Designing a nanobody against cytidine deaminase

The target is cytidine deaminase from Actinomycetes: MVPSVELKMLTANDRELIEYARQVIDANTDAGPDEDGAHTMGAAVRDADGRMFAGVNLYHFTGGPCAELVALGTARSNGARNITTIVAVGNHGRGVVGPCGRDRQVLFDYHPGIRVLLPTAAGLRAATIEALMPFAATWTIENGTQEFDEARFA

The starting nanobody, numbered sequentially rather than by an antibody scheme: QVQLVESGGGVVQPGRSLRLSCAASGSTISDLSMGWYRQAPGKQRELVASISPDGIDTNYADSVKGRFTISRDNSKNTMYLQMNSLKPEDTAVYYCYAIKFKLSSGPGVRSDTYWGQGTQVTVSS

The predicted pose of the binder on its target:
């Protein structure tokens, strides 16, 4: 049986973040409703100082980054090192979308304790990345003894 | 600076309807995310409903889904809350709010939230 996931109600700041992500993707998407496109997901992150940074996905058959990764990169490039909340939103009113498995592993490794905003059967909720990654693999350099140290990457 | 004024509160019997209005001045609301909170005596403020700037995305507290409808008319610079099938537990002060995103020259985006002064809704038998 899968362990229970602790879900929290959204705050006003969480709703601001969702709206920011929505505005970004709807302003910059290359596709209409129900159309294929390379830029159909937006994401936003909030840092510990309350700043928001956004990204749009770069779909490519060779493995382009999800919107979440682009938003994290934007925040990092602007000196934001402590990311507290993340959300992704589909274009044209598709709403909040949970992170894919690659995004979850990156979040788990880089930003322990980050709050992820999610669609659930009971409505939108927040969960920590740890709650979304029961029994997660810890990255270890296989040819060495050094374990991944999240403090080096905060 | 955005200024928000609520109206439409009052005393009604259970099962009746009220329509709250939130009129804005000092700026247009066309690019603002807006919504309603309420605070009952002795309780914390809770989100009732929210609406995106274009009016397409709405969200409601579970306790009001199916009974309350949020809407906006950007041409009248006004947001509304239609409250049907009112219950005694809906008794509260209702506050409208608006969020303005500040696209400053510094890194990252910040926001300001503006609040109205509140309007009383009382549902009693």

All structures and binding outcomes here are computed predictions, not measurements.

Q: The starting nanobody is the first baseline. In its CDR3 loop, Phe101 rests against target Glu16, Glu19, Tyr20, Gln23 and Met52, and Pro107 against target Asn78. True or false: Phe101→Val + Pro107→Val is predicted to bind less tightly.

A: True. The model finds no reliable placement for this design. Valine may be too small to cover the patch under the phenylalanine ring, though either change could be responsible.

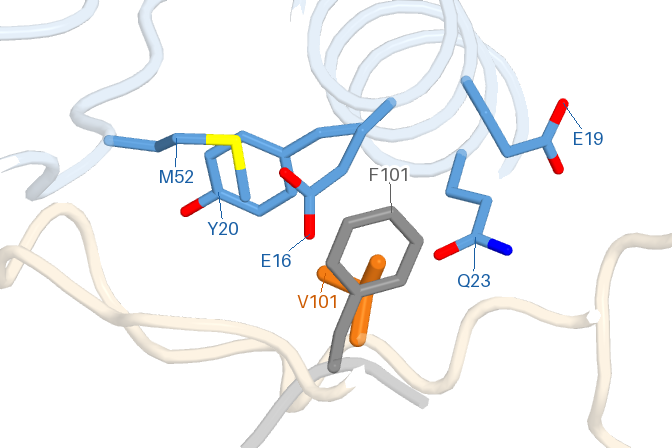
Phe101→Val beside target Glu16, Glu19, Tyr20, Gln23 and Met52, with the old side chain gray, the new one orange and target residues blue. Only one of the repeated predictions is pictured each time, with dashes for its possible hydrogen bonds; the description keeps to bonds found in a majority of the models.

Q: In CDR3, Arg110 hydrogen-bonds to the backbone of target Asp49 and lies against the like-charged target Arg51, while Thr113 hydrogen-bonds to target Glu16. Does Arg110→Asp + Thr113→Val leave predicted affinity intact?

A: No, it drops, and the binding geometry becomes uncertain. Valine has no hydroxyl and aspartate cannot donate arginine's hydrogen bond, losses that may outweigh any relief of charge repulsion.

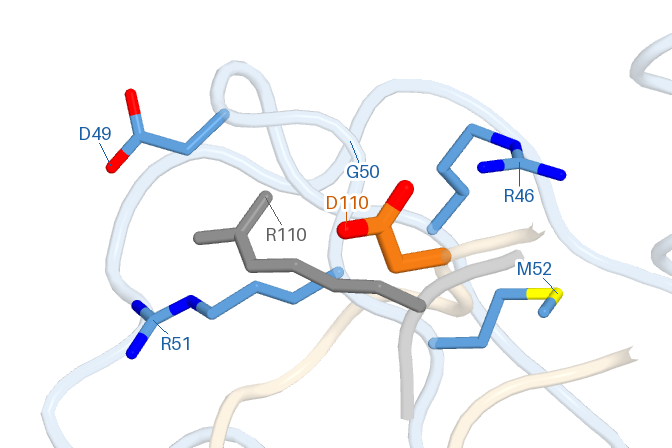
Arg110→Asp, overlaid on the baseline pose, near target Asp49 and Arg51.

Q: Asp31, in CDR1, only grazes target Gln23. True or false: Asp31→His makes the nanobody a weaker predicted binder.

A: False; predicted binding hardly shifts, and the baseline stays. Histidine brushes Gln23 just as lightly, suggesting that this edge position contributes little.

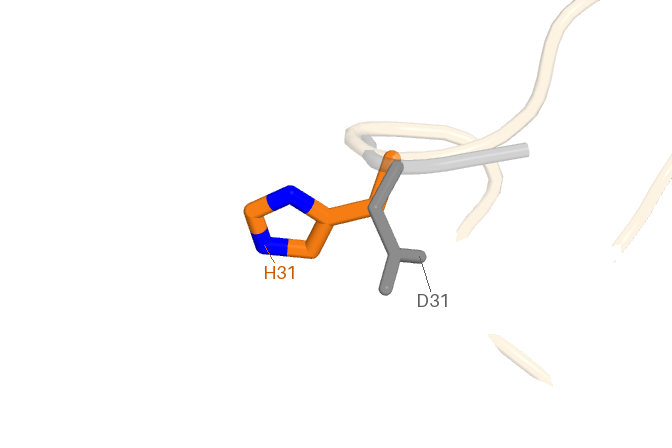
Asp31→His, with no target residue near enough to draw.

Q: Val109, in CDR3, sits against target Tyr20 and Met52 and shares a backbone-to-backbone hydrogen bond with Met52. Does predicted binding rise after Val109→Gln?

A: No, it falls, and no dependable complex emerges. A compact, branched valine probably suits this hydrophobic patch and the pairing with the target's strand better than a long, polar glutamine.

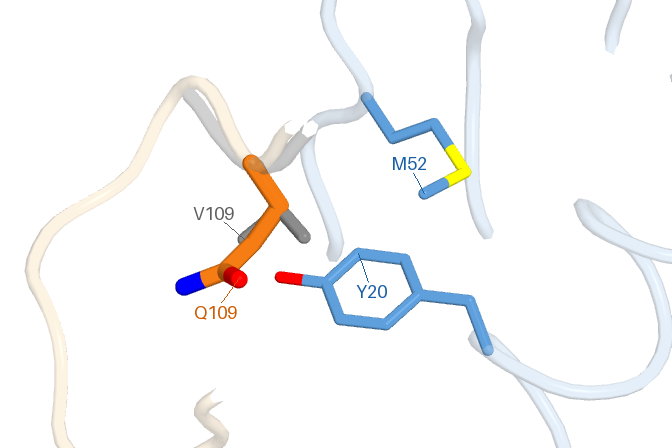
Val109→Gln beside target Tyr20 and Met52.

Q: Two CDR3 residues meet Glu16 on the target's helix, Ile99 by packing and Thr113 by a hydrogen bond. Would Ile99→Glu + Thr113→Ser be a stronger or a weaker candidate?

A: Weaker, by prediction, with its contacts unresolved. Glutamate would put negative charge beside target Glu16, a plausible cause, although serine may also hold the hydroxyl less firmly than threonine.

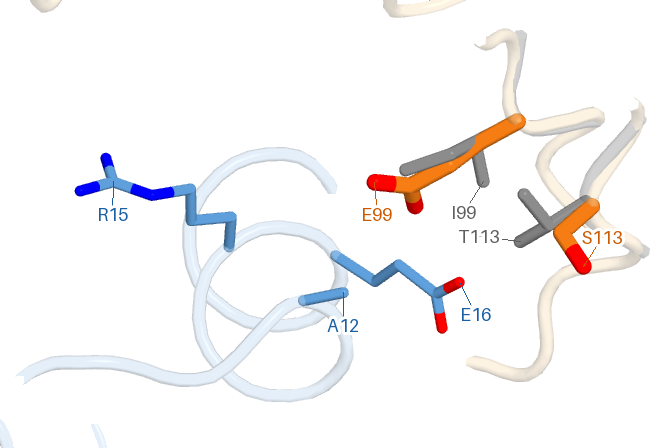
Ile99→Glu + Thr113→Ser, overlaid on the baseline pose, near target Ala12, Arg15 and Glu16.

Q: Binder Ile99 leans on target Glu16, and Gly108, also in CDR3, skims target Arg51, Met52 and Phe53. True or false: Ile99→Leu + Gly108→Tyr is predicted to bind less tightly than the baseline.

A: True. The design has no well-defined position on the target. Tyrosine may crowd the target's strand, but leucine's different branching could matter too.

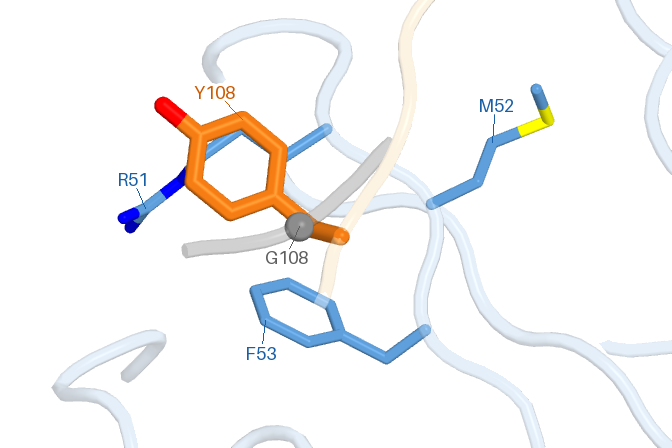
Gly108→Tyr beside target Arg51, Met52 and Phe53.

Q: In CDR3, Gly106 has no lasting target contact, and Pro107 rests on target Asn78. Does Gly106→Arg + Pro107→Gly leave predicted affinity unchanged?

A: No, it increases, and this design becomes the baseline. Both new residues hydrogen-bond through their backbones to target Arg51, even though Arg106 brings a like charge close to it. Trading rigid proline for glycine may let the loop turn its backbone toward Arg51, but this design cannot separate the two changes.

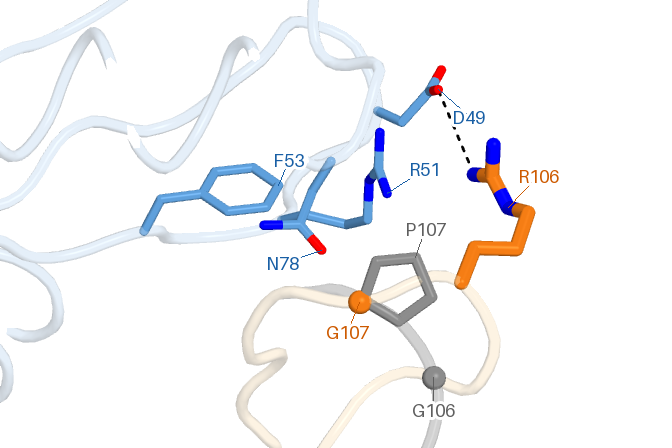
Gly106→Arg + Pro107→Gly near target Asp49, Arg51, Phe53 and Asn78.

Q: Ser33, in CDR1, now touches target Glu19 and hydrogen-bonds to it and to target Gln23. Binder Gly107 has its backbone bond to target Arg51. True or false: Ser33→Phe + Gly107→Asp makes a weaker predicted binder.

A: True, far weaker, and the model cannot place it with confidence. Phenylalanine replaces a small hydrogen-bonding group with bulk, while aspartate restricts the loop, so both could contribute.

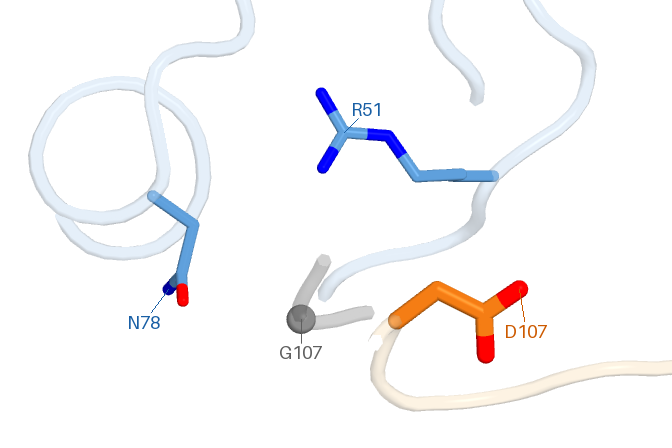
Gly107→Asp, overlaid on the baseline pose, near target Arg51 and Asn78.

Q: Asp57, in CDR2, forms a salt bridge with target Arg22 in the starting design but now sits near the like-charged target Asp26. Binder Arg110 still meets target Asp49 and Arg51. Does predicted binding rise after Asp57→Ser + Arg110→Pro?

A: No, it falls sharply, leaving no trustworthy contacts to inspect. Proline removes the side chain that bonds to Asp49 and may distort the backbone beside binder Val109, perhaps masking any benefit from serine.

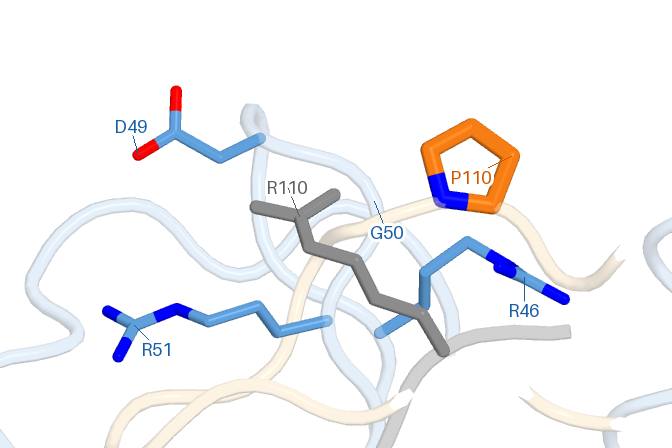
Arg110→Pro, overlaid on the baseline pose, near target Asp49 and Arg51.

Q: Binder Gly107 reaches target Arg51 through its backbone. Would Gly107→Glu be a stronger or a weaker candidate?

A: Much weaker, the prediction says, with no settled binding arrangement. An acid near arginine might look attractive, but this position seems to need glycine's flexibility or small size. That also fits the poorer designs carrying proline, valine or aspartate here.

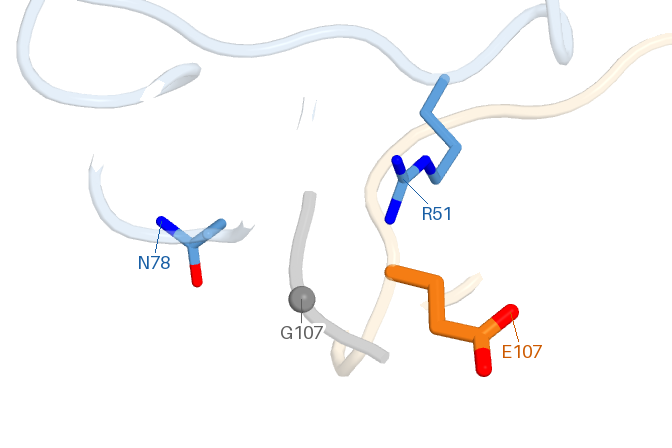
Gly107→Glu near target Arg51 and Asn78.

Q: Binder Asp57 lies near target Asp26, and Ser111, in CDR3, hydrogen-bonds to target Glu16. True or false: Asp57→Asn + Ser111→Tyr is predicted to bind less tightly than the baseline.

A: True, by a wide margin, and its placement is uncertain. Tyrosine carries its hydroxyl much farther out than serine and may not fit beside Glu16, though asparagine's share is unknown.

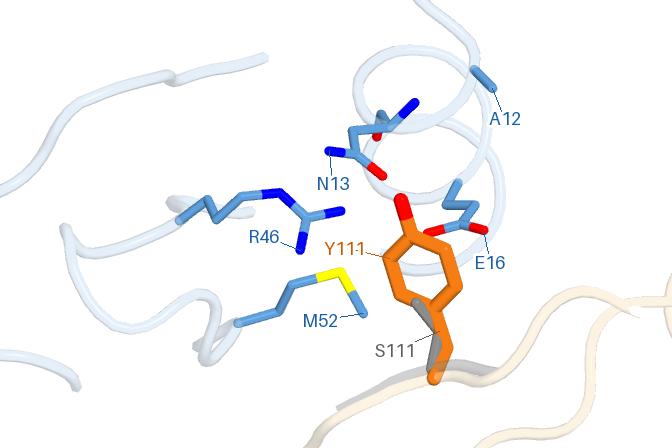
Ser111→Tyr, overlaid on the baseline pose, near target Asn13, Glu16 and Met52.

Q: Binder Phe101 covers target Glu16, Glu19, Tyr20, Gln23 and Met52, and binder Thr113 bonds to that same Glu16. Does Phe101→Val + Thr113→His leave predicted affinity intact?

A: No, it drops steeply, and the model gives no convincing complex. Lost ring packing, a disturbed hydrogen bond to Glu16, or both could explain it.

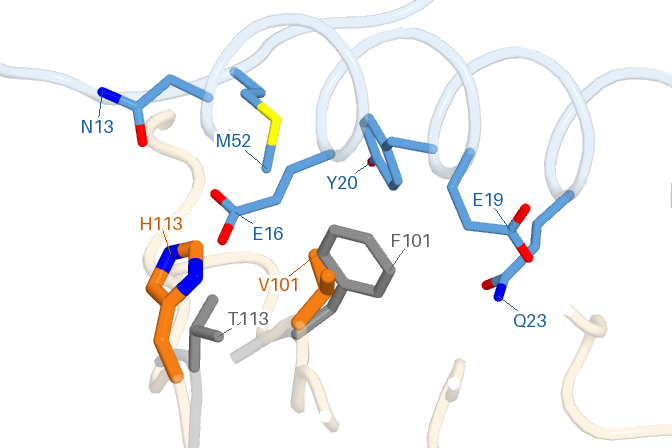
Phe101→Val + Thr113→His, overlaid on the baseline pose, near target Glu16, Tyr20 and Met52.

Q: Thr28, in CDR1, makes no consistent target contact. Binder Arg106 bonds through its backbone to target Arg51, with their positive charges close. True or false: Thr28→Ser + Arg106→Gly makes a weaker predicted binder.

A: False; it is predicted to be stronger and becomes the baseline. Ser28 stays out of steady contact, while Gly106 keeps the backbone bond without the repulsion, which probably helps. With position 106 back to its starting residue, Pro107→Gly looks like the useful half of the earlier pair.

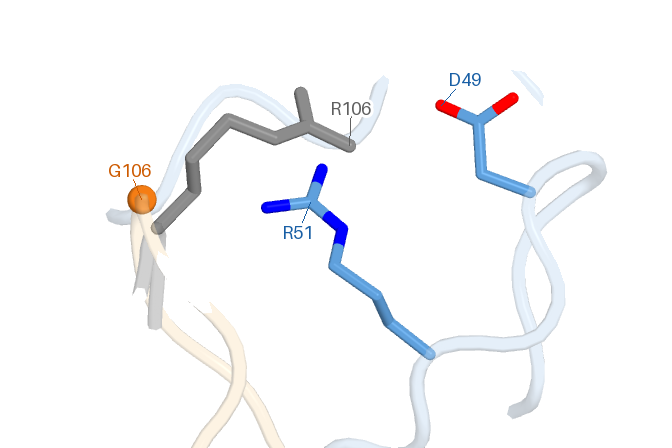
Arg106→Gly near target Asp49 and Arg51.

Q: Leu32, in CDR1, has no regular contact with the target. Does predicted binding rise after Leu32→Tyr?

A: Yes, it rises greatly, and this design becomes the baseline. Tyr32 has no regular target contact either, so direct contacts do not explain the gain. Elsewhere, framework Gln44 gains a hydrogen bond to the backbone of target Leu124, binder Val109 gains packing against target Met52, and binder Ile99 loses contact with target Glu19. Tyrosine may act indirectly, by shaping the loops or how the nanobody sits.

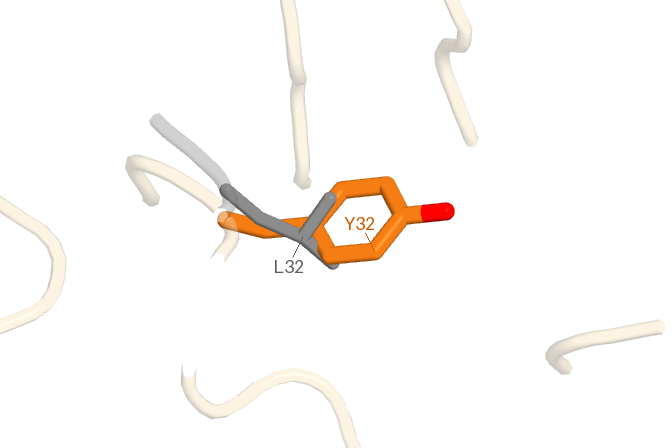
Leu32→Tyr, with no target residue near enough to draw.

Q: In CDR3, Tyr97 lightly brushes target Glu19, and Gly108 skims target Met52 and Phe53. Would Tyr97→Phe + Gly108→Lys be a stronger or a weaker candidate?

A: Far weaker in the prediction, with no clear docking position. Lysine could crowd the strand or repel target Arg51, although the lost tyrosine hydroxyl may also count.

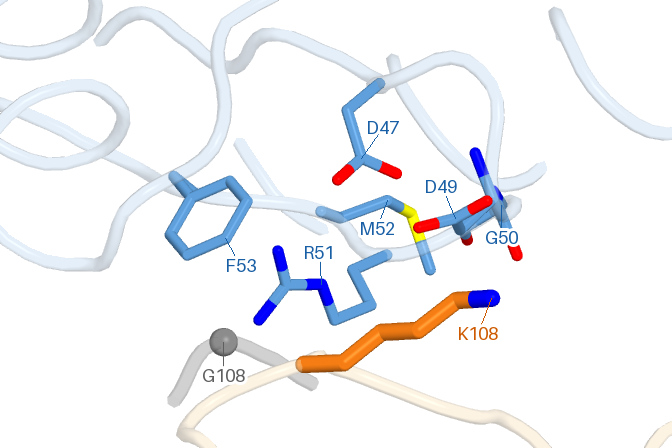
Gly108→Lys, overlaid on the baseline pose, near target Arg51, Met52 and Phe53.

Q: Binder Phe101 now nestles among target Glu19, Tyr20, Gln23 and Met52, and the backbone of binder Gly106 bonds to target Arg51. True or false: Phe101→Tyr + Gly106→Asn is predicted to bind less tightly than the baseline.

A: True, much less tightly, and its contacts cannot be assigned. Position 106 has already accommodated arginine, so suspicion leans toward the added hydroxyl at 101, but neither change is isolated.

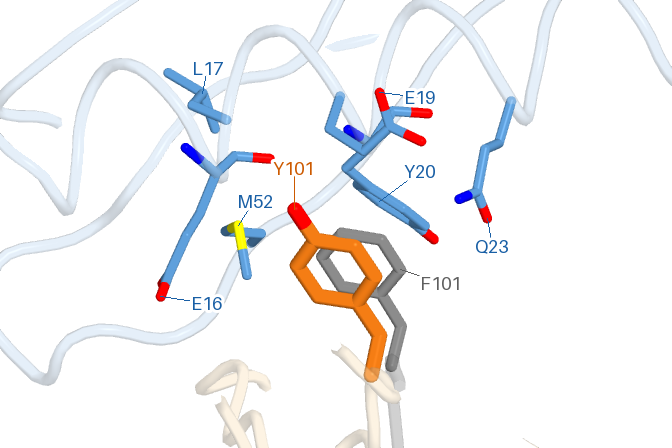
Phe101→Tyr, overlaid on the baseline pose, near target Glu19, Tyr20, Gln23 and Met52.

Q: Binder Tyr97 grazes target Glu19, which binder Phe101 contacts along with target Tyr20, Gln23 and Met52. Does Tyr97→Arg + Phe101→Leu leave predicted affinity intact?

A: No, it drops heavily, and the modelled complex is unreliable. Leucine lacks the ring's broad, flat face, and arginine may disturb the base of CDR3 despite the acid nearby.

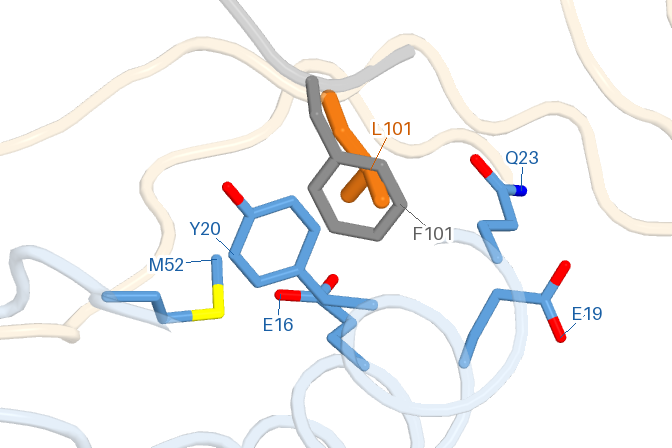
Phe101→Leu, overlaid on the baseline pose, near target Glu19, Tyr20, Gln23 and Met52.

Q: Binder Phe101 fills the same patch, and Ser105, in CDR3, only just reaches target Arg51. True or false: Phe101→Trp + Ser105→Gly makes a weaker predicted binder.

A: True, far weaker. Trp101 still meets target Glu19, Tyr20, Gln23 and Met52 and adds a hydrogen bond to Gln23, while Gly105 grazes Arg51. However, the nanobody shifts, and its Ile99 and Val109 lose their packing against target Glu16 and Met52, respectively. The larger ring may gain a bond at its neighbours' expense, though the glycine could also loosen the loop.

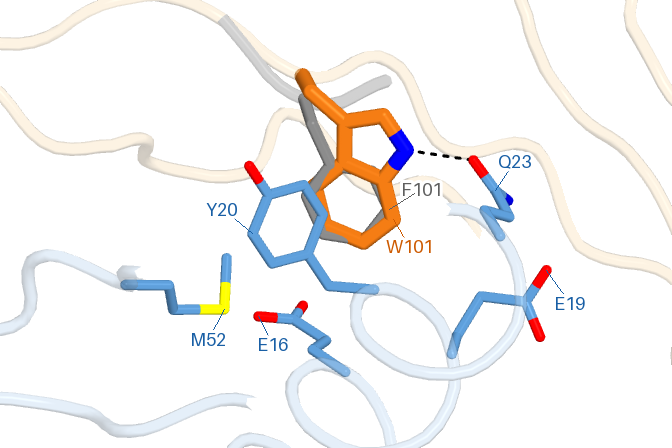
Phe101→Trp beside target Glu16, Glu19, Tyr20, Gln23 and Met52.

The best design overall carries Thr28→Ser + Leu32→Tyr + Pro107→Gly and is predicted to bind far better than the starting nanobody: QVQLVESGGGVVQPGRSLRLSCAASGSSISDYSMGWYRQAPGKQRELVASISPDGIDTNYADSVKGRFTISRDNSKNTMYLQMNSLKPEDTAVYYCYAIKFKLSSGGGVRSDTYWGQGTQVTVSS

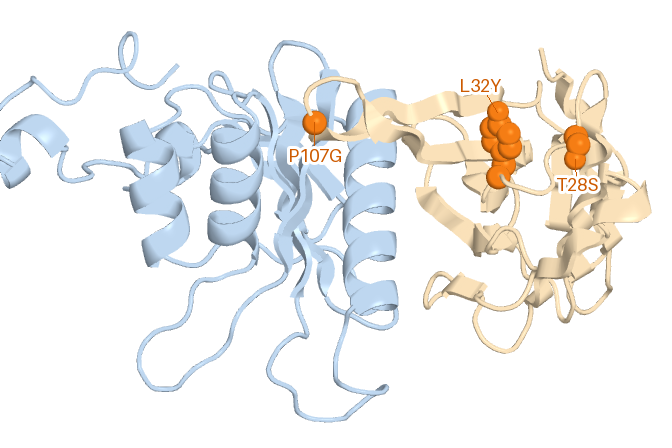
The whole final complex, with the target pale blue, the binder pale orange and side chains that differ from the start as orange spheres.

The predictions favor a binder whose CDR3 spans the target's helix from Glu16 to Gln23 and its strand around Met52. Binder Phe101 covers target Glu19, Tyr20, Gln23 and Met52, and a compact, hydrophobic Val109 meets Tyr20 and Met52 while pairing with the strand's backbone. Target Glu16 takes packing from binder Ile99 and hydrogen bonds from the small hydroxyl side chains of Ser111 and Thr113. Binder Arg110 bonds to the backbone of target Asp49.

They also favor glycines at binder positions 106 to 108, where the Gly106 backbone holds target Arg51, and tyrosine at 32, apparently as indirect support. Around this core, binder Ser33 bonds to target Gln23, binder Ser50 and Asn59 meet target Arg22, framework Tyr37 rests on target Arg15, and framework Gln44 bonds to the backbones of target Leu10 and Leu124.

The clearest things to avoid, each predicted to hurt on its own, are glutamine at binder position 109 and glutamate at 107. Paired changes argue more tentatively against replacing Phe101 or Arg110, adding bulk at 33, 108 or 111, placing an acid at 99, or removing the hydroxyl at 113.